# Side-chain changes in a minibinder against an actinomycete cupin

Target, a cupin domain-containing protein from Actinomycetes: MEILPEGNKDYVYGGRFTGTVQLEMIIEAATESLADVPNLGAVDVARIHHKDGAVTHWHTHPGGQILTLAAGVGRVGSDEGTTTGILPGTVIRTEPNERHWHGADEGSDCVWHSVVWGVTDWSDDNPLEGK

Starting design, a 67-residue minibinder: SNAFGVPKLSDEQQTKLFRAIAKMMLEDGISKEDSLDIVSRILRSIIESEADYERARSIFEEVLREL

Computed backbone of the complex, before any changes:
């Protein structure tokens, strides 16, 4: 996981999930092909709305994921640890097949912009369980 | 190795991807200036070749101009 440096700030600023999450697909690999990209599978582009600290379960993406926080306060985790208090404008890069999770910080809402390469491999592991 | 496949996409494929991203960013109130800055940082992170980076950034900038 790589957290990219923040650029110019202009607030802008969303079951495999632990609560209320709405996945808004902008490009969906199963219904719209980005020209059948060889060796990487299809590309999904989504706006993800997280409410009240809701986060994803642990998962991986064969081709990696780029997450940009558009609104609210976020958190992300990997096998190396958890980062909380993420503010809009932050970019997260997850490597191919890197186990990770993301969502809203405790008690917060947020919106992530997501670009995913390949079909997501979801686990049943809840990153908040046992806490 | 190539983590994200952007340099492997044709110009037309890159345009389609970048248009979706740009529309999403603009709809959520991110200015064109900030959108270019954010995406440029992403592209710099995932593209090793300077030529491939400049090609991709140029395409994204053109997409923003059209919107």
């Amino acid at each position: 996981m790589e957290i990219l440096p923040e650029g110019n700030k202009d607030y802008v600023y969303g079951g495999r999930f632990t609560g209320t999450v709405q996945l808004e697909m902008i490009i969906e690999a199963a219904t719209e092909s980005l020209a059948d990209v060889p060796n990487l599978g299809a590309v999904d582009v989504a706006r993800i709305h997280h409410k009240d600290g809701a986060v994803t379960h642990w998962h991986t993406h064969p081709g990696g994921q780029i997450l940009t926080l558009a609104a609210g306060v976020g958190r992300v985790g990997s096998d190396e640890g958890t980062t909380t208090g993420i503010l809009p404008g932050t970019v997260i890069r997850t490597e191919p097949n890197e186990r990770h999770w993301h969502g809203a910080d405790e008690g917060s809402d947020c919106v992530w912009h997501s670009v995913v390469w390949g079909v997501t491999d979801w686990s049943d592991d809840n990153p908040l369980e046992g806490k | 190795s190539n983590a994200f496949g952007v340099p492997k996409l044709s110009d037309e494929q890159q345009t389609k991807l970048f248009r979706a991203i740009a529309k999403m960013m603009l709809e959520d109130g991110i200015s064109k200036e900030d959108s270019l800055d954010i995406v440029s940082r992403i592209l710099r992170s995932i593209i090793e070749s300077e030529a491939d980076y400049e090609r991709a950034r140029s395409i994204f900038e053109e997409v923003l101009r059209e919107l």

The site lay mainly on the target's strands, where hydrophobic V45, I66, V91, V115 and W117 were accompanied by R47, R93 and H113, and extended to the stretch from I27 to V37. The binder covered it with an N-terminal loop and its first two helices. All structures and binding effects described here were computed, and none was tested experimentally.

## 1. D28S

Put simply, D28S was predicted to make the binder hold the target far less tightly. In helix 1, D28 had lain against the target's R47 and H113, forming a salt bridge with the arginine and a hydrogen bond with the histidine. Serine is shorter and uncharged, which probably explains why the variant could not be placed reliably.

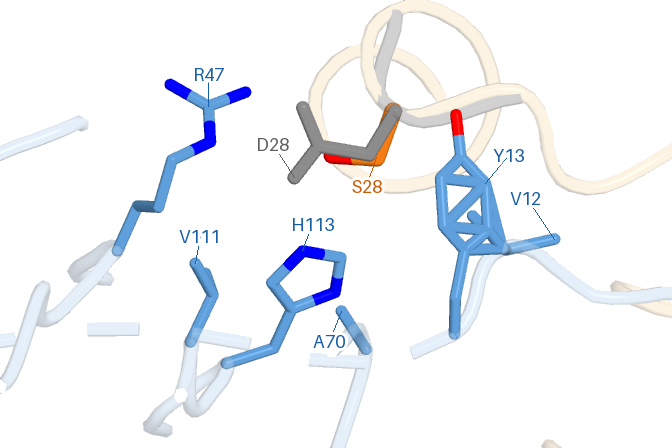
D28S overlaid on the earlier pose, with the old side chain gray, the new one orange and target residues, including R47 and H113, blue. Each close-up shows one of several predicted models, with close polar atoms joined by dashes; some don't hold up in repeat predictions, and the text doesn't count them.

## 2. D28L

In the presence of D28L, predicted binding was greatly diminished, and no dependable complex emerged. Leucine is close to aspartate in shape but can form neither polar bond with the target's R47 and H113, suggesting that filling the space was insufficient.

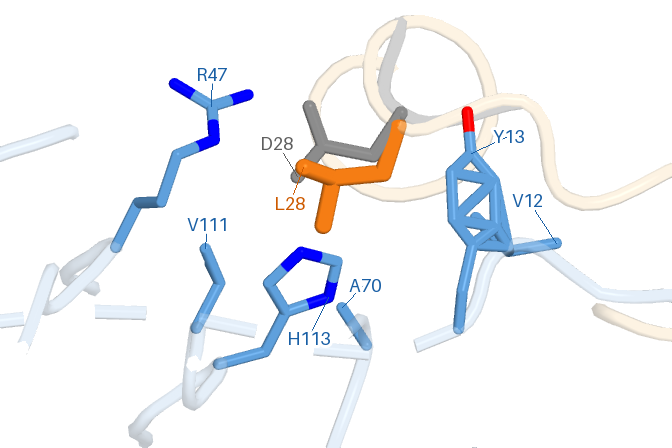
D28L overlaid on the earlier pose, near the target's R47 and H113.

## 3. M25F

M25F was expected to leave the binder less able to bind. This helix 1 methionine had only grazed the target's H113, whereas phenylalanine rested against it. Elsewhere, the salt bridge from binder K16 to target E32 disappeared. The rigid ring may have fitted less comfortably, but the contacts did not establish a cause.

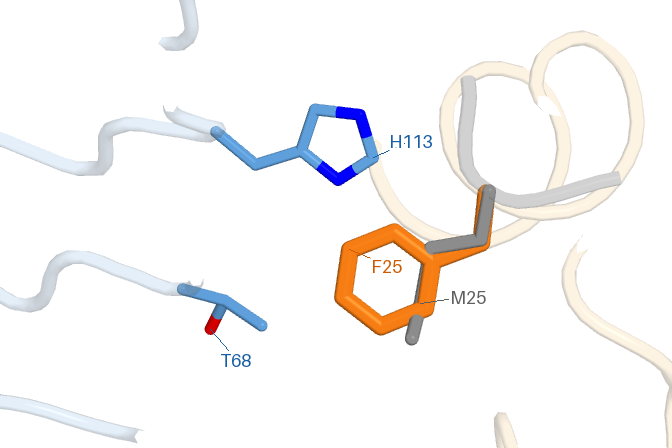
M25F with the target's T68 and H113.

## 4. D28Y

D28Y gave a much looser predicted hold on the target, with no trustworthy placement. Tyrosine offers a hydrogen-bonding group, but on a bulky, neutral ring. Like serine and leucine, it removed the negative charge facing the target's R47, the likeliest common cause.

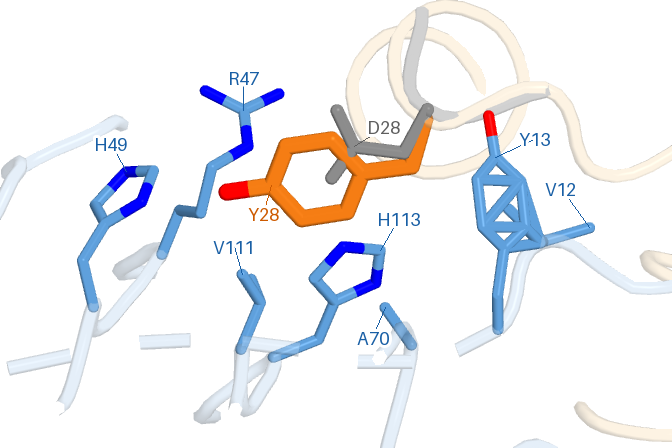
D28Y overlaid on the earlier pose, near the target's R47, H49 and H113.

## 5. V6P

With V6P, modelled binding appeared diminished. In the N-terminal loop, proline met the target's W117 more fully than valine had, while binder P7 and I46 gained contact with target L40 and R93, respectively. However, binder A3 left target P96, and binder F4 left target G64 and R93. Proline's restricted backbone may have pulled the loop's tip out of position.

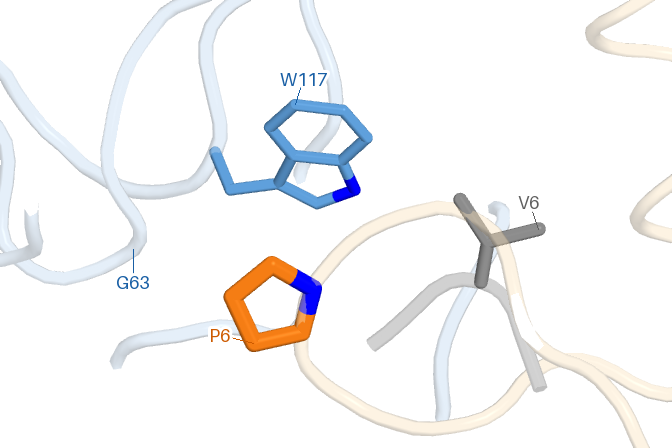
V6P with the target's G63 and W117, the old binder overlaid on the new pose.

## 6. L9M/D34Y/R41S

The L9M/D34Y/R41S variant was predicted to be far less able to bind, and its position on the target was unresolved. Binder L9, in the loop, had rested on target V37. In helix 2, D34 had made no lasting contact, and R41 had skirted the target's G89 and V91. The loss could not be assigned to any single change.

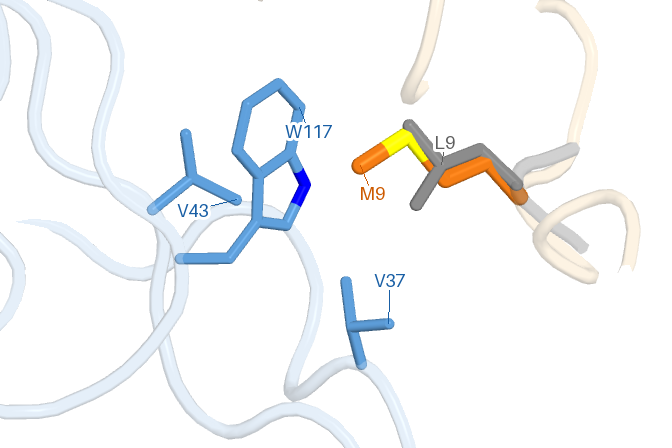
L9M overlaid on the earlier pose, near the target's V37, V43 and W117.

## 7. L9V

L9V lowered the predicted affinity. Valine still reached the target's V37, and binder I38 gained contact with target T68, but binder A3 and F4 lost target P96 and G64, respectively. The shorter side chain may have altered how the whole loop was seated.

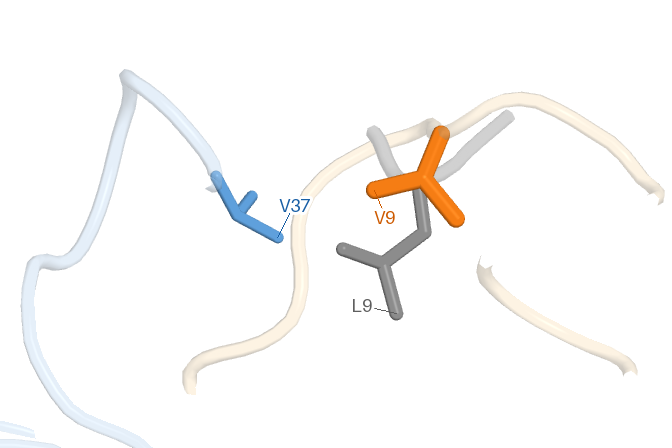
L9V with the target's V37.

## 8. F4M

In the presence of F4M, computed binding was weaker. Binder F4 had nestled among the target's G64, Q65, I66, R93 and W117, with a backbone hydrogen bond to W117. Methionine retained only G64 and R93; binder A3 also left target P96, although binder P7 reached target L40. A flat ring probably suited this recess better than a flexible chain.

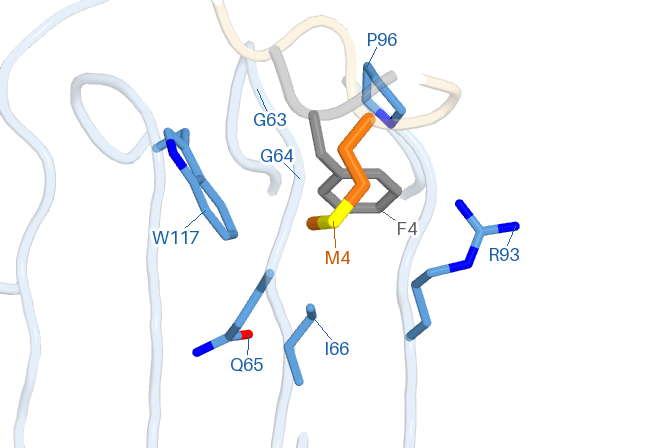
F4M with target residues including G64, I66, R93 and W117.

## 9. I46K

I46K was expected to leave the binder less able to bind. At this helix 2 position, isoleucine had lightly touched the target's I66 and R93, while lysine brushed only R93. Binder F4 lost target G64 and I66, and binder A3 lost target P96. A positive charge beside the arginine may have unsettled the neighbouring loop.

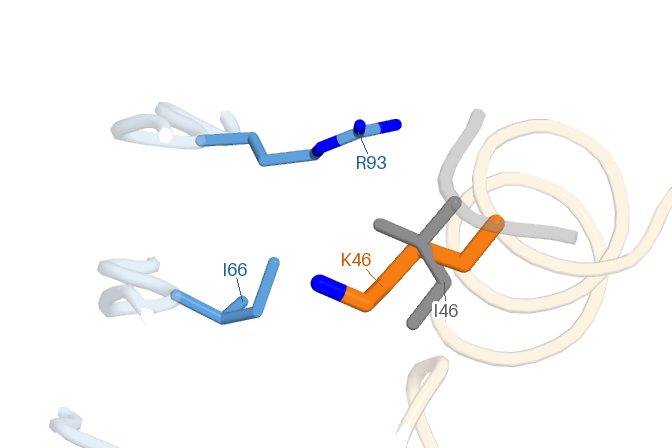
I46K with the target's I66 and R93.

## 10. F4H/L9A/I38K

Together, F4H/L9A/I38K were predicted to loosen binding greatly, leaving no credible arrangement of the complex. They altered the ring beside target W117, shortened the side chain on target V37, and put a charge in helix 2 near target T68 and V91. Several nonpolar contacts were thus at stake, and their contributions could not be separated.

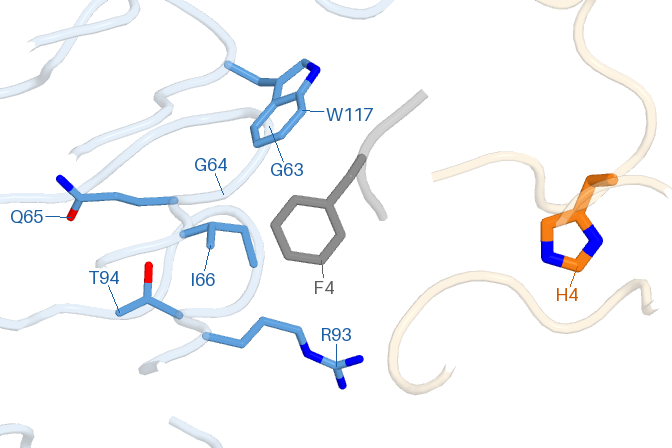
F4H overlaid on the earlier pose, near the target's I66, R93 and W117.

## 11. K16E

With K16E, predicted binding was enhanced, and this variant became the best design so far. In helix 1, lysine had formed a salt bridge with the target's E32; glutamate gave this up and only grazed target I27. The contacts did not explain the gain, but the bridge was evidently dispensable.

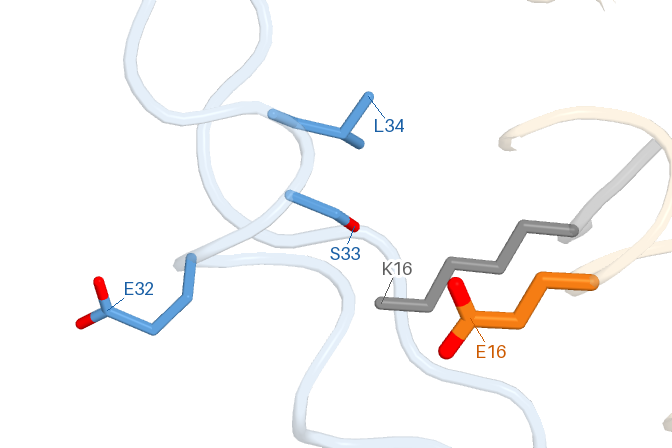
K16E with the target's E32, S33 and L34.

## 12. M24D

Adding M24D to the K16E design was expected to leave it far less able to bind, and no reliable complex was obtained. In helix 1, methionine had spanned the target's V45, R47 and H113. Despite the nearby arginine, aspartate was probably too short and too costly to strip of water to replace that nonpolar contact.

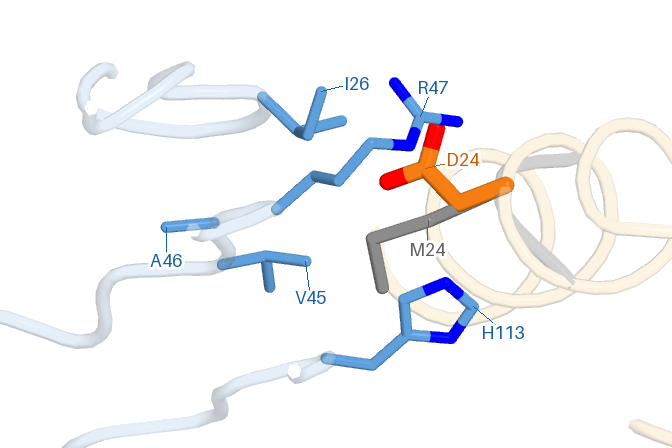
M24D overlaid on the earlier pose, near the target's V45, R47 and H113.

## 13. I46S

Put simply, I46S left the predicted grip about as before, and it was not retained. Isoleucine, which in the best design so far leaned on target R93, gave way to a serine that hydrogen-bonded to it. The binder shifted: its E16 reached target L34, its F4 left target G64 and R93, and its S45 lost a backbone hydrogen bond to R93. Gains and losses may have cancelled.

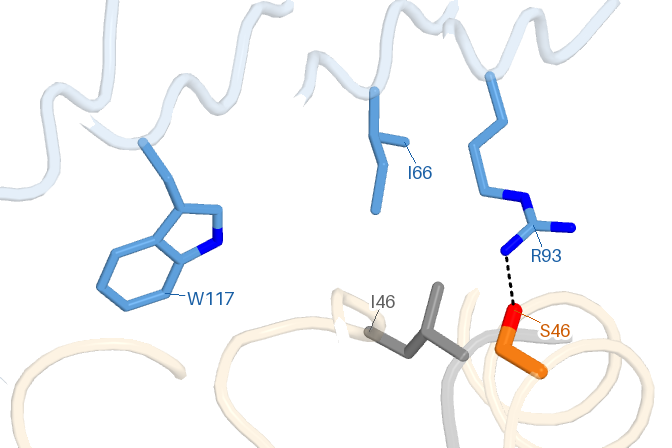
I46S with the target's I66, R93 and W117.

## 14. F4H/P7D/E27R

In the presence of F4H/P7D/E27R, modelled binding was enhanced, and all three changes were carried forward alongside K16E. Where phenylalanine had contacted the target's G64, I66, R93 and W117, histidine lay against W117 and formed a backbone hydrogen bond with it. Binder position 7 made no persistent contact before or after.

In helix 1, E27 had paired with target R47. Its replacement, R27, paired with target E24 instead, despite sitting near R47's like charge. Either the new salt bridge or the altered loop might have helped, but no variant isolated them.

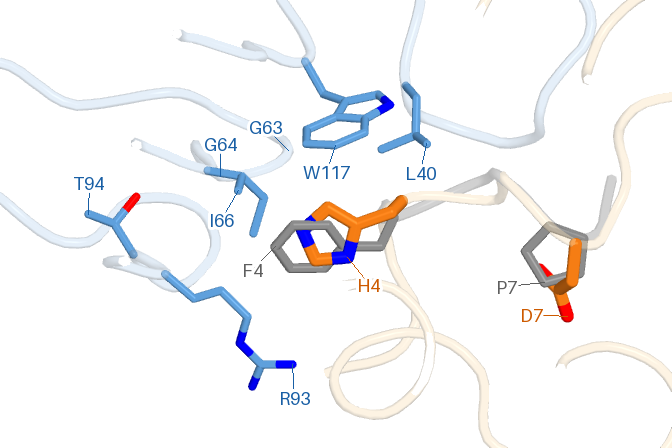
F4H and P7D with target residues including L40, I66, R93 and W117.

## 15. I30T/R41S/S45N

The I30T/R41S/S45N variant was predicted to bind far less well and could not be positioned with confidence. Binder I30, in the loop after helix 1, had brushed target A70 and H113. In helix 2, R41 had skirted target G89 and V91, and S45 had hydrogen-bonded to target R93. R41S also featured in the sharp decline of variant 6, which made it a suspect without proving it responsible.

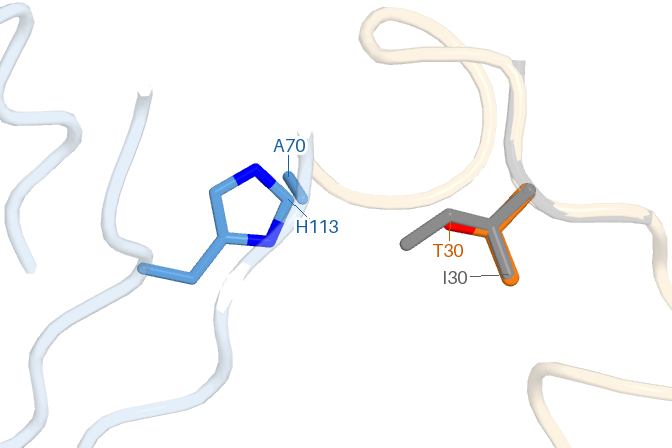
I30T overlaid on the earlier pose, near the target's A70 and H113.

## 16. I21M

I21M was predicted to tighten binding and joined the best design so far. In helix 1, isoleucine had contacted the target's V45 and V115. Methionine kept only V115, while binder I38 settled against target T68. The unbranched, flexible side chain may have let the helices sit more comfortably on the strands.

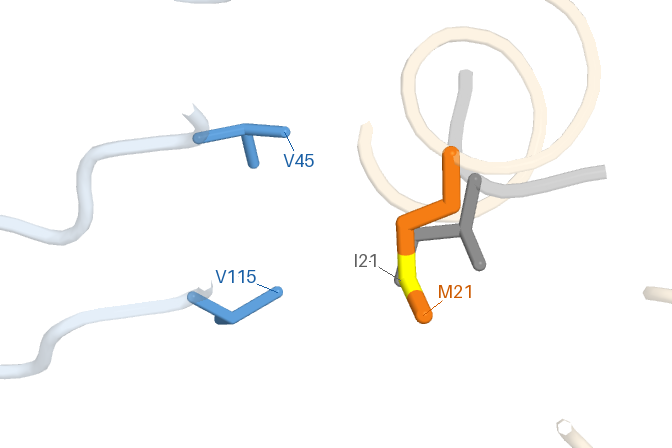
I21M with the target's V45 and V115.

## 17. L26F/S35A/A51E

With L26F/S35A/A51E, computed binding appeared essentially unaffected, and the changes were not kept. These positions, in helices 1, 2 and 3 respectively, had no sustained target contact in either form. Binder H4 gained a hydrogen bond to the backbone of target T94, and binder D28 reached target A70, without evident benefit.

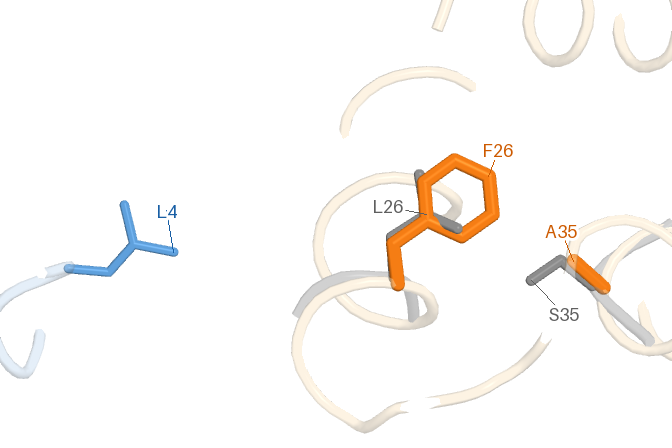
L26F and S35A with the target's L4.

## 18. A56S

A56S was expected to leave the binder about as able to bind, and it was not adopted. Neither residue at this helix 3 position engaged the target, which probably explains the tolerance. The hydrogen bond from binder H4 to the target's T94 backbone appeared here too.

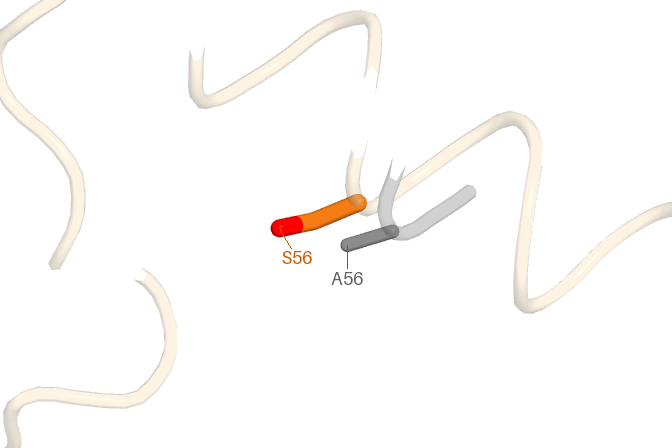
A56S, with no target residue close enough to be drawn.

## 19. D28L

Made in the best design so far, D28L was predicted to weaken binding greatly, again leaving the complex uncertain. Binder D28 had still held its salt bridge to target R47 and its hydrogen bond to target H113. The accumulated changes apparently could not compensate for their removal.

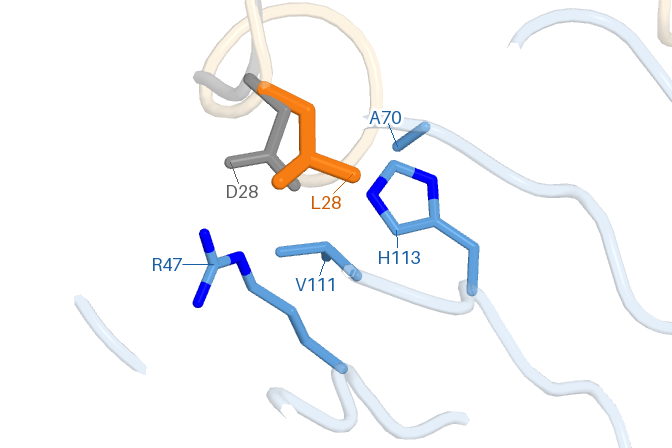
D28L overlaid on the earlier pose, near the target's R47, A70 and H113.

## The resulting design and the target's preferences

The best design overall was variant 16, carrying F4H/P7D/K16E/I21M/E27R: SNAHGVDKLSDEQQTELFRAMAKMMLRDGISKEDSLDIVSRILRSIIESEADYERARSIFEEVLREL

Its predicted binding was far better than that of the starting design, and its interface was modelled with confidence. In that model, binder E16 hydrogen-bonded to target S33, and binder H4 contacted target I66, R93 and W117.

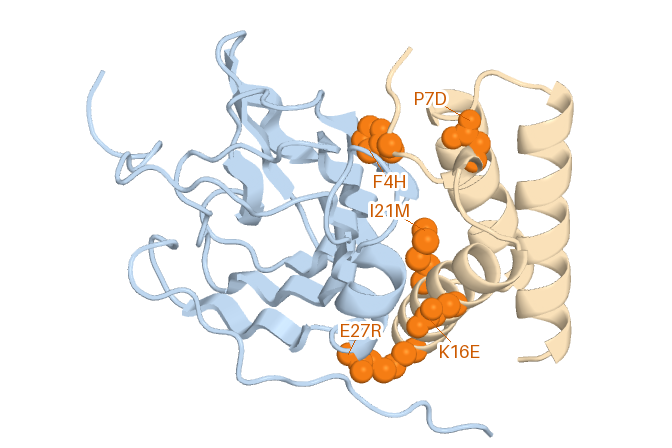
The final complex, with the target pale blue, the binder pale orange and side chains that differ from the start as orange spheres.

The predictions most clearly favored aspartate at binder position 28, facing target R47 and H113; small, aliphatic and aromatic neutral replacements all fared much worse. Nearby, they favored flexible, nonpolar methionines at binder positions 21, 24 and 25, covering target V115, V45 and H113. Glutamate was preferred to lysine at binder position 16, while arginine at 27, opposite target E24, was supported only in combination.

In the binder's N-terminal loop, the models favored an aromatic ring at position 4 against target W117, with valine at 6 and leucine at 9. Helix 2 completed the interface through nonpolar I38 and I42 on target T68, I66 and V91, and through hydrogen bonds from R41 and S45 to the target's G89 backbone and R93, although none of these binder residues was varied alone.

The changes to avoid, according to the predictions, were removing the binder's charge at 28, introducing aspartate at 24, phenylalanine at 25 or lysine at 46, and disturbing the loop with methionine at 4, proline at 6 or valine at 9.